Antibody variants against the bacterial acyl-CoA thioester hydrolase YbgC

Target, YbgC (residues written without a prefix): MPKSDFQFLHRLRVRWSEADMQGIVFNGHYLTYADVALTEYWRAIGYPYPSSIERLGVDWLVVKATLEYHAPARYDDELEIGVRVGRVGNSSIRFLLEMYRGETHLIDGEIIYVTVDPSTHAPVRVPQALRQAFGLPEGPTLPPPT

Starting Fv (heavy chain H:, light chain L:, each numbered sequentially): VH: EVQLVESGGGLIQPGGSLRLSCAASGLTFDPEIESWVRQAPGKGLEWVSVIEDFGIKAYADSVKGRFTISRDNSKNTLYLQMNSLRAEDTAVYYCARQGDYDYSWGQGTLVTVSS VL: DIQMTQSPSSLSASVGDRVTITCQASQDIDDDVNWYQQKPGKAPKLLIYDANKLHTGVPSRFSGSGSGTDFTFTISSLQPEDIATYYCQQYYKYPWTFGQGTRLEIK

A model of the two together, with the target as the first chain:
Amino acid sequence: MPKSDFQFLHRLRVRWSEADMQGIVFNGHYLTYADVALTEYWRAIGYPYPSSIERLGVDWLVVKATLEYHAPARYDDELEIGVRVGRVGNSSIRFLLEMYRGETHLIDGEIIYVTVDPSTHAPVRVPQALRQAFGLPEGPTLPPPT
Amino acid sequence: EVQLVESGGGLIQPGGSLRLSCAASGLTFDPEIESWVRQAPGKGLEWVSVIEDFGIKAYADSVKGRFTISRDNSKNTLYLQMNSLRAEDTAVYYCARQGDYDYSWGQGTLVTVSS
Amino acid sequence: DIQMTQSPSSLSASVGDRVTITCQASQDIDDDVNWYQQKPGKAPKLLIYDANKLHTGVPSRFSGSGSGTDFTFTISSLQPEDIATYYCQQYYKYPWTFGQGTRLEIK
């Protein structure tokens, strides 16, 4: 999707230590960039981590992370990372991320969280408060596609 | 509309095993939640198990360790593997499917566990 | 586990009557309640979801209300075809649980 369609973009600058011997960002650091952007997304919707665990009565854990690398980032690039919610299941939240340098699309990302009981880590239903914060319809009965 | 058809029920001795199937047909989308609910003769509804995306599963305490829910998306089919069956597992077993655009129940399949 | 206490267990009413069935959760469950109708020999049918939302194709005489722990299901004007057993169900937390059921008969 176009960069302009993202309602949330996080900006960060690639640091010297993140570039590898090939002169590009080592692929593992993109997961850290995704985590940083997601942390700020949660804050922007009003649920900073970890203080929101007590308020919501749930924690959330990553269960899947997928990145596709289209083009490399380099030292001193300013990255813009778009974050959006793709789908909210009963106990799961699918985040979609795209990382850009200017208008150049570098990375696609998908990060899956599961909401859990903070003490047992058993899956629990995503609270209505979070569903409302994501701006999604309540309940499972969306209208049929046209 | 999605239609669900359960099969695999029947008469079995205690300690035996059965595998229930729930085949989905019609205009189908990937389900958000699929579940098994049972009803003993003359009794109310009892939730048995659920499967969600990403390998998330849950079970009623009465069936944990004996029943396994699974799904084959290439066949649009939900399964319930029932092992170590007991007389109290006797019930009509319903599958239910909830997707973005549908909420459906099957007709049920009877499982009878007796000597 | 969350217990759903449904009452009454049975009731008789005349065509045209307003019918009310209640369900009480053992803890706060937001609005995560379904109401089902089950006719003899048939699978349950969803009527109300999220405590107060009418499922597609369900007649408007059916309604639901409540949040937290106390939930109410209402038939505004009972019809002969409404003979059934009615169940509430919570989906706030596993294990999902149902009320005991309310058997509704026409006088």
């Amino acid at each position: 999707m176009p960069k302009s369609d993202f309602q949330f973009l996080h900006r960060l600058r690639v640091r010297w230590s993140e570039a590898d011997m090939q002169g590009i960002v080592f692929n593992g650091h993109y997961l850290t960039y995704a985590d940083v952007a997601l942390t700020e997304y949660w804050r922007a919707i009003g649920y900073p981590y970890p203080s929101s665990i007590e308020r919501l009565g749930v924690d959330w854990l990553v269960v899947k992370a997928t990145l596709e690398y289209h083009a490399p980032a380099r030292y001193d690039d300013e990255l813009e990372i778009g974050v959006r919610v793709g789908r909210v299941g009963n106990s799961s939240i699918r985040f979609l991320l795209e990382m850009y340098r200017g208008e150049t699309h570098l990375i696609d990302g998908e990060i899956i969280y599961v909401t859990v009981d903070p003490s047992t880590h058993a899956p629990v239903r995503v609270p209505q408060a979070l569903r409302q914060a994501f701006g999604l319809p309540e309940g499972p009965t969306l209208p049929p596609p046209t | 509309e999605v239609q669900l058809v359960e099969s695999g029920g029947g008469l079995i001795q205690p300690g035996g095993s059965l595998r229930l199937s729930c085949a989905a047909s019609g205009l189908t989308f990937d389900p958000e939640i699929e579940s098994w609910v049972r009803q003993a003769p003359g009794k109310g509804l009892e939730w048995v198990s659920v499967i969600e995306d990403f390998g998330i599963k849950a079970y009623a305490d009465s069936v944990k360790g004996r029943f396994t829910i699974s799904r084959d998306n290439s066949k649009n089919t939900l399964y319930l593997q029932m092992n170590s069956l007991r007389a109290e597992d006797t019930a009509v077993y319903y599958c239910a499917r909830q997707g973005d655009y549908d909420y459906s129940w099957g007709q049920g399949t009877l499982v009878t566990v007796s000597s | 586990d969350i217990q759903m206490t449904q009452s009454p267990s049975s009731l008789s009413a005349s065509v045209g009557d307003r019918v009310t069935i209640t369900c009480q959760a053992s803890q706060d469950i937001d609005d995560d309640v379904n109401w089902y109708q089950q006719k003899p020999g048939k699978a349950p049918k969803l009527l109300i979801y999220d405590a107060n939302k009418l499922h597609t194709g369900v007649p408007s005489r059916f309604s639901g209300s409540g949040s937290g722990t106390d939930f109410t299901f209402t038939i505004s004007s009972l019809q002969p075809e409404d003979i059934a057993t009615y169940y509430c169900q919570q989906y706030y937390k596993y294990p999902w649980t149902f009320g005991q059921g309310t058997r509704l008969e026409i006088k």

All structures and binding effects described here come from computation, not measurement.

1. What happens when H:Y101D in CDR-H3 is paired with L:D30E in CDR-L1? Predicted binding is essentially unchanged. The tyrosine lies along L142, P143, P144 and P145, whereas aspartate finds no stable partner, and the longer L:E30 settles against Q128. The pose shifts, and H:D100 loses its backbone hydrogen bond to L142. This hold on the target's proline-rich tail appears dispensable, and the starting design remains the running best.

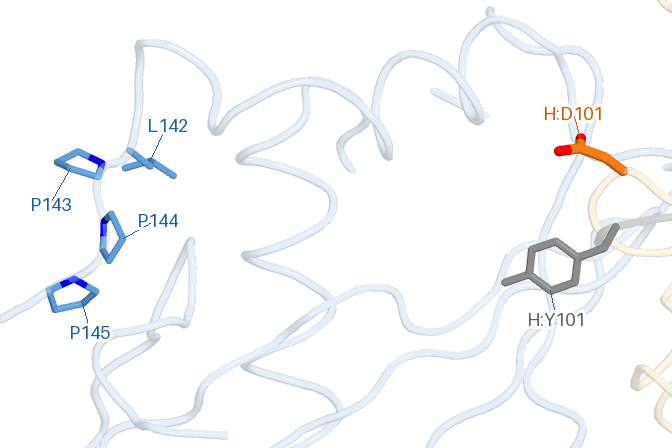
H:Y101D beside L142 and P143 to P145, with the old side chain gray, the new one orange and target residues blue. The close-ups each come from a single predicted structure, whose polar contacts are dashed; some don't hold up in repeat predictions, and the text doesn't count them.

2. How does a mutant with L:D31T in CDR-L1 and L:Y94F in CDR-L3 fare? The predicted effect is neutral. Threonine removes a negative charge near the acidic E138 but only grazes Q128. Phenylalanine, lacking a hydroxyl, gives up the hydrogen bond to N90. New hydrogen bonds form elsewhere, to R87, R125 and Q128, so gains and losses may cancel.

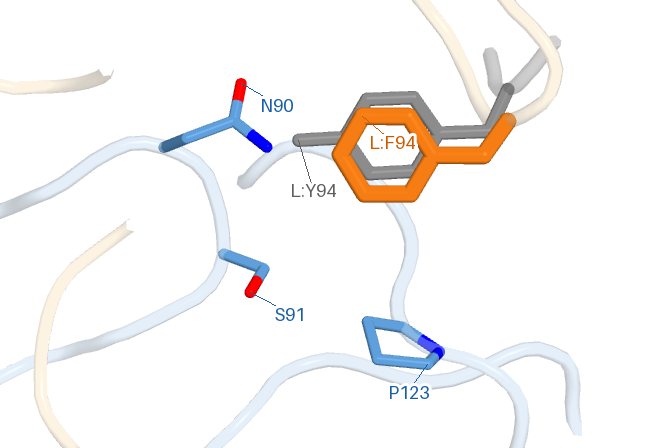
L:Y94F with target residues N90, S91 and P123.

3. What do H:E52Q and H:F54V, both in CDR-H2, do together? They are predicted to impair binding severely. In the running best, H:E52 hydrogen-bonds to N90 and S91, including the S91 backbone, while H:F54 covers S92 and I112. Glutamine lacks the charged acceptor group and valine is much smaller than the ring, so either could be responsible. The mutant cannot be placed reliably on the target, leaving its contacts unknown.

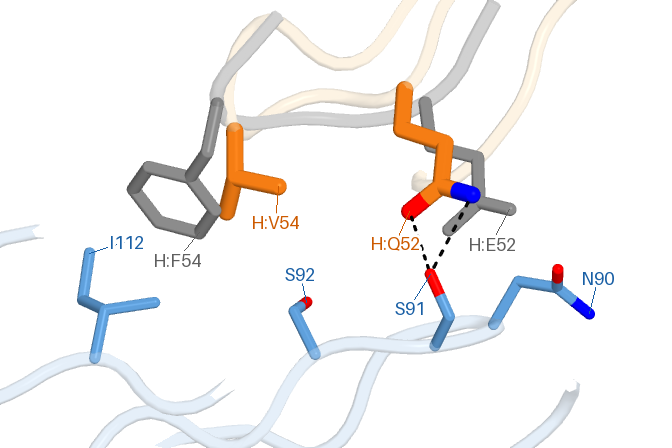
H:E52Q and H:F54V with target residues N90, S91, S92 and I112.

4. Does combining H:F29T in CDR-H1 with L:Y92H in CDR-L3 make a difference? Predicted binding stays about the same. Threonine loses the phenylalanine's contact with P145, and histidine brushes R125 as lightly as tyrosine does. The H:P31 backbone picks up a hydrogen bond to R87. Again, a ring against the target's tail seems optional.

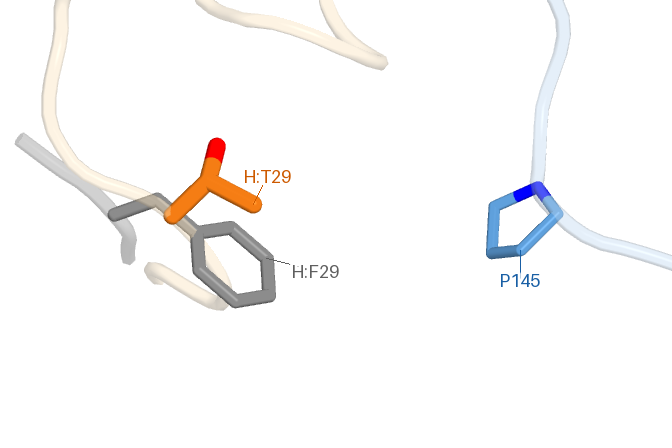
H:F29T with target residue P145.

5. What about the single swap H:D100E, which lengthens an acid in CDR-H3? Predicted binding is unchanged. Both residues hydrogen-bond to L142 backbone to backbone, a link that need not depend on side-chain length. H:E32 loses its bond to the N90 backbone at no evident cost.

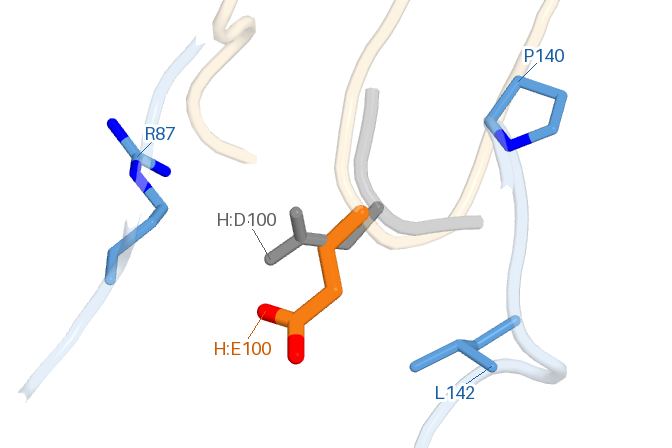
H:D100E with target residues R87, P140 and L142.

6. How does the complex respond to H:P31L in CDR-H1 plus H:I56L in CDR-H2? The predicted effect is negative. H:L31 gains a backbone hydrogen bond to R87, but H:L56 keeps only P123, where isoleucine also reaches V114. Contacts of H:E32 and H:E52 around G89 and N90 are lost too, despite light-chain gains at V124 and R125. Removing a rigid proline or moving a side-chain branch could each disturb this fit.

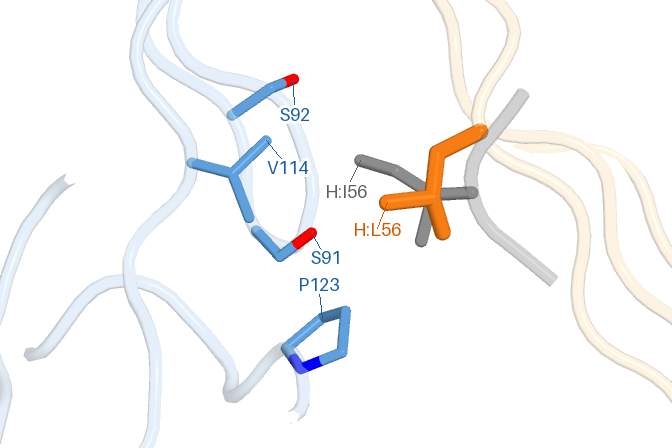
H:I56L with target residues S91, S92, V114 and P123.

7. What follows from the neighboring CDR-H2 swaps H:D53E and H:F54Y? Predicted binding is improved. Glutamate keeps the salt bridge to R87 and, being longer, also lies against that arginine. Tyrosine preserves the aromatic contact with S92 and I112. The pose shifts, bringing L:D30 against Q128. The extra reach toward R87 is a plausible cause, although neither swap is tested alone. Both are carried forward in the new running best.

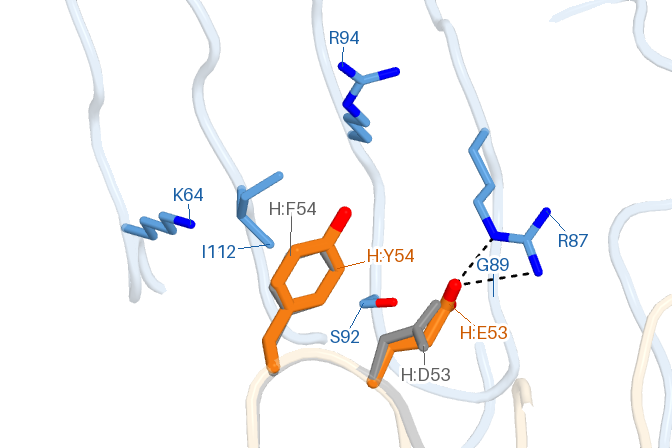
H:D53E and H:F54Y with target residues including R87, S92, R94 and I112.

8. What if CDR-L1 trades two acids through L:D31I and L:D32S? This pair is predicted to improve binding. Isoleucine removes the like charge near E138 and rests against Q128, while serine surrenders a salt bridge and scarcely reaches R125. The pose moves again, adding heavy-chain contacts with R87, P140 and P144. Since the mutant containing L:D31T was neutral, charge relief may not be the whole explanation; nonpolar contact and the new pose may contribute. Both swaps join the running best.

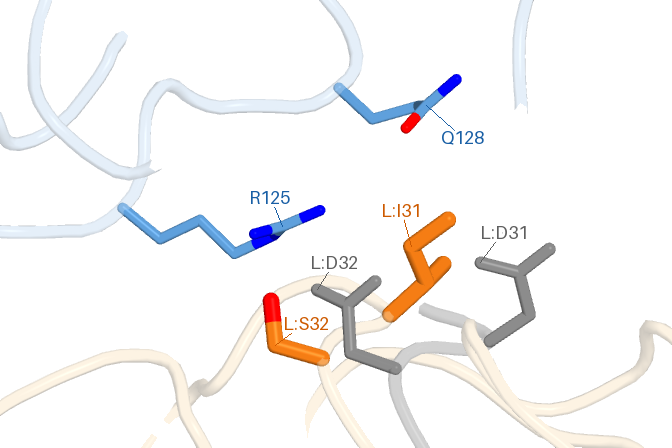
L:D31I and L:D32S with target residues R125 and Q128.

9. Where do L:K53I in CDR-L2 and L:Y94Q in CDR-L3 lead? Predicted binding is reduced. Isoleucine exchanges the lysine's salt bridge to E138 for contact with P140. Glutamine leaves the tyrosine's hydrogen bond to N90 behind and meets P123, bonding backbone to backbone. Heavy-chain backbone bonds to R87 and L142 also disappear. The new contacts apparently fail to repay these losses, but the blame cannot be assigned to one swap.

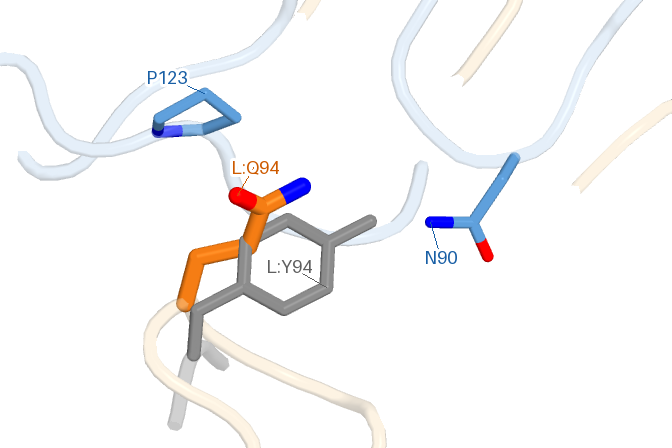
L:Y94Q with target residues N90 and P123.

10. What is the result of H:E32L in CDR-H1 together with H:Q98R in CDR-H3? Little changes in predicted binding. Leucine leans on R87, whereas glutamate lies against G89. The new arginine puts a positive charge near R125, which glutamine only skims. Repulsion might be expected, yet the pair shows no net penalty, and the contacts do not reveal why.

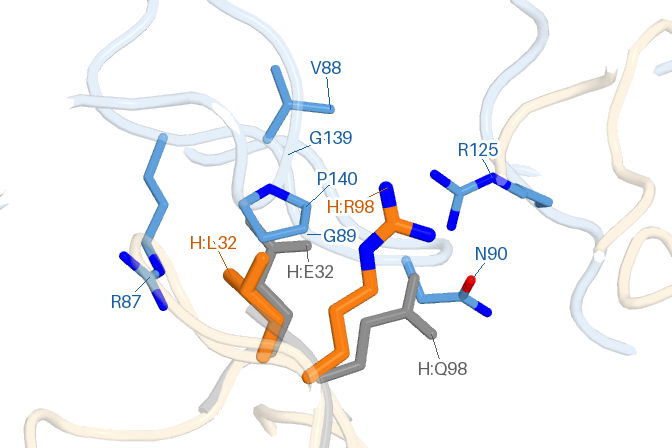
H:E32L and H:Q98R with target residues including R87, G89 and R125.

11. How does H:E52D in CDR-H2 work out alongside H:Y101L in CDR-H3? The predicted effect is strongly negative. The shorter aspartate loses the hydrogen bonds to N90 and S91, and next door H:E53 loses its salt bridge to R87. Leucine leaves the stretch from L142 to P145 and just grazes P140. Because an earlier mutant tolerated losing H:Y101, the shortened acid is the likelier cause: charge without reach seems insufficient.

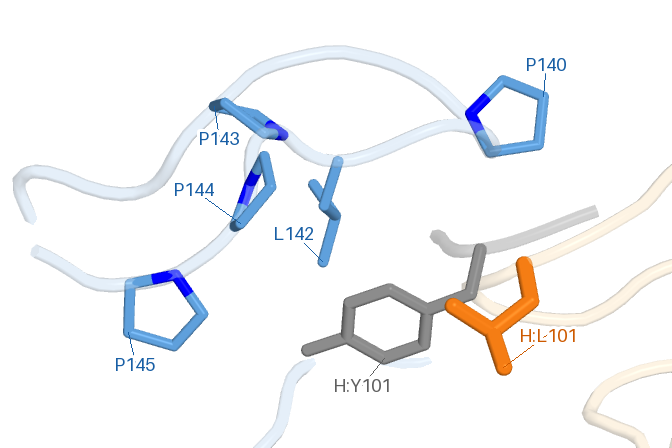
H:Y101L with target residues P140, L142 and P143 to P145.

12. What does H:I33F in CDR-H1 do on its own? The predicted effect is positive. Both side chains sit against N90, but a flat ring may cover the asparagine's amide better. H:P31 gains a backbone hydrogen bond to R87 and L:Y92 closes against R125, while the salt bridges from L:D50 to R125 and L:K53 to E138 are lost. The gain belongs to this swap, however indirectly, and it enters the running best.

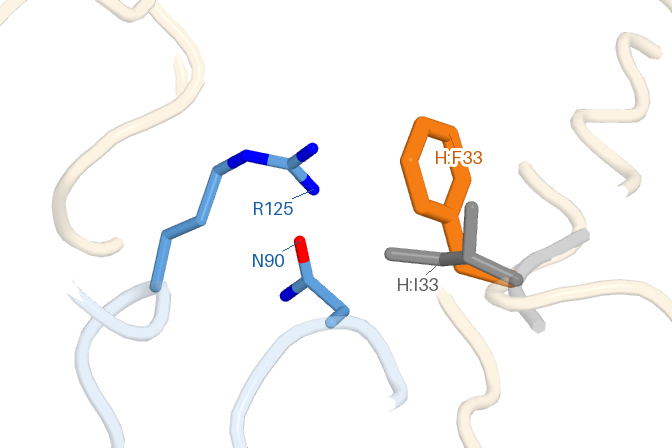
H:I33F with target residues N90 and R125.

13. What happens when H:E32Q replaces an acid with its amide? Predicted binding is about unchanged. In the running best, this glutamate touches G89 and forms a salt bridge with R125. Glutamine keeps only the G89 contact, but L:D50 regains its bridge to R125, perhaps compensating.

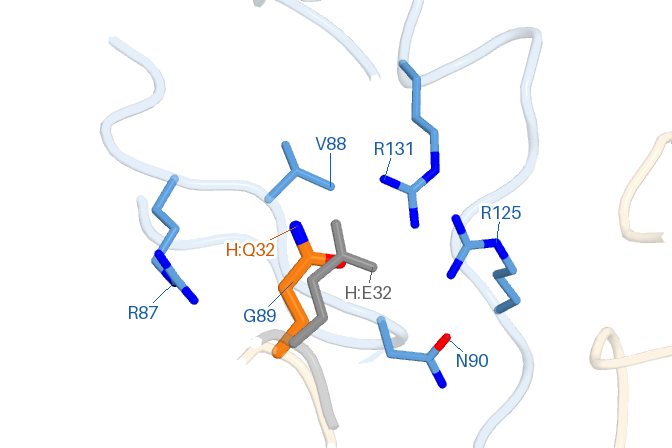
H:E32Q with target residues including G89, N90 and R125.

14. And the combination of H:E52K with L:S32A? Predicted binding is sharply reduced, and no trustworthy arrangement of the complex emerges. Alanine replaces a serine that hardly meets R125, whereas lysine puts a positive hydrogen-bond donor where glutamate accepts bonds from N90 and S91. The charge reversal is the more probable cause, consistent with the other mutants at this position.

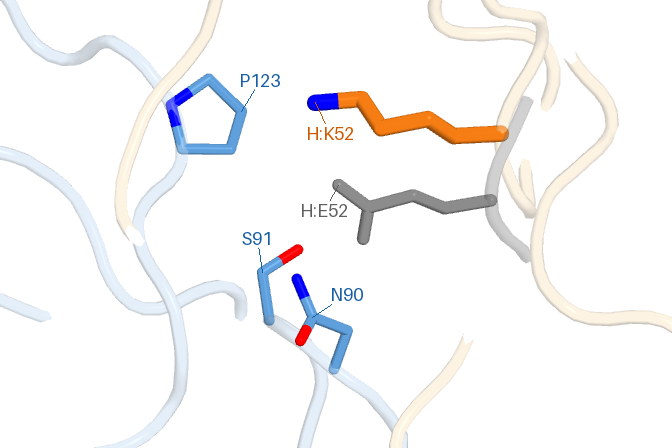
H:E52K with target residues N90, S91 and P123.

15. What comes of H:E32D with L:Y92W? The predicted effect is roughly neutral. Aspartate bridges to R87 instead of R125 and touches both G89 and N90, while L:D50 again pairs with R125. Tryptophan retains the tyrosine's contacts with V124 and R125, backbone bond included, and extends to V58 and P127. Covering more of this nonpolar patch brings no clear gain in this pairing.

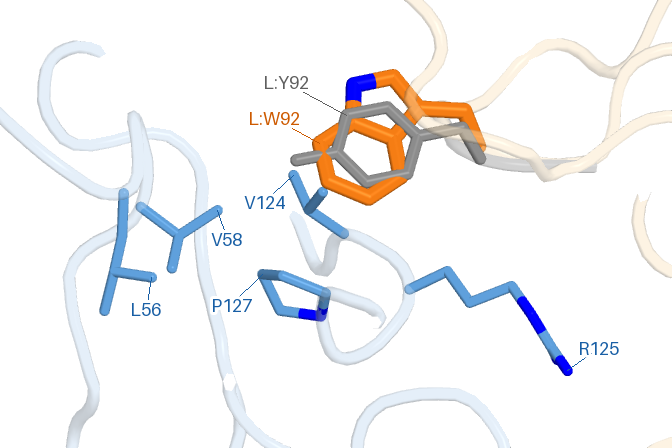
L:Y92W with target residues L56, V58, V124, R125 and P127.

16. How does the nonpolar swap H:E32I fare? It leaves predicted binding much as it is. Isoleucine lies against G89 and N90 but cannot bridge to R125. L:Y94 gains a hydrogen bond to N90, while H:P31 loses its bond to R87 and L:Y92 loosens from R125. Even with no replacement bridge appearing, the charge here seems dispensable.

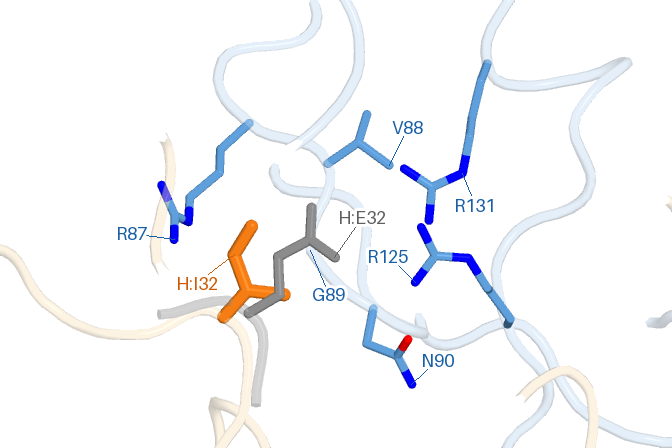
H:E32I with target residues including G89, N90 and R125.

The best design overall is mutant 12, which carries H:I33F, H:D53E, H:F54Y, L:D31I and L:D32S. Its modelled interface is confident, and its predicted binding is greatly improved over the start.

Final sequence: VH: EVQLVESGGGLIQPGGSLRLSCAASGLTFDPEFESWVRQAPGKGLEWVSVIEEYGIKAYADSVKGRFTISRDNSKNTLYLQMNSLRAEDTAVYYCARQGDYDYSWGQGTLVTVSS VL: DIQMTQSPSSLSASVGDRVTITCQASQDIDISVNWYQQKPGKAPKLLIYDANKLHTGVPSRFSGSGSGTDFTFTISSLQPEDIATYYCQQYYKYPWTFGQGTRLEIK

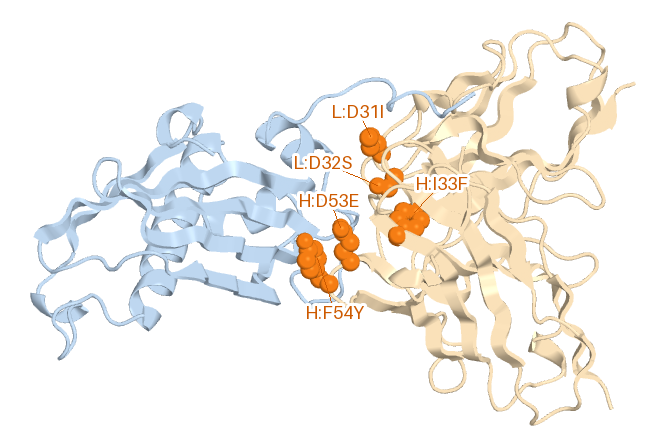
The final complex, with the target pale blue, the binder pale orange and side chains that differ from the start as orange spheres.

The predictions favor a binder centered on the target's stretch from R87 to S92. They favor glutamate at H:52 to hydrogen-bond with N90 and S91, phenylalanine at H:33 against N90, and a long acid at H:53 for R87. Beside these, an aromatic ring at H:54 covers S92 and I112, and isoleucine at H:56 spans V114 and P123. On the light chain, they favor isoleucine at L:31 against Q128, paired with serine at L:32, while L:Y91 and L:Y92 meet R125 and L:K93 pairs with D117.

Above all, the predictions argue against replacing H:E52: every mutant that neutralizes, shortens or reverses it has much weaker predicted binding, though each carries a second swap. The pairs H:P31L with H:I56L and L:K53I with L:Y94Q are also disfavored. H:32 accepts acidic, polar and nonpolar side chains, and aromatic contacts with the proline-rich tail appear optional. An added contact or salt bridge does not by itself promise better predicted binding.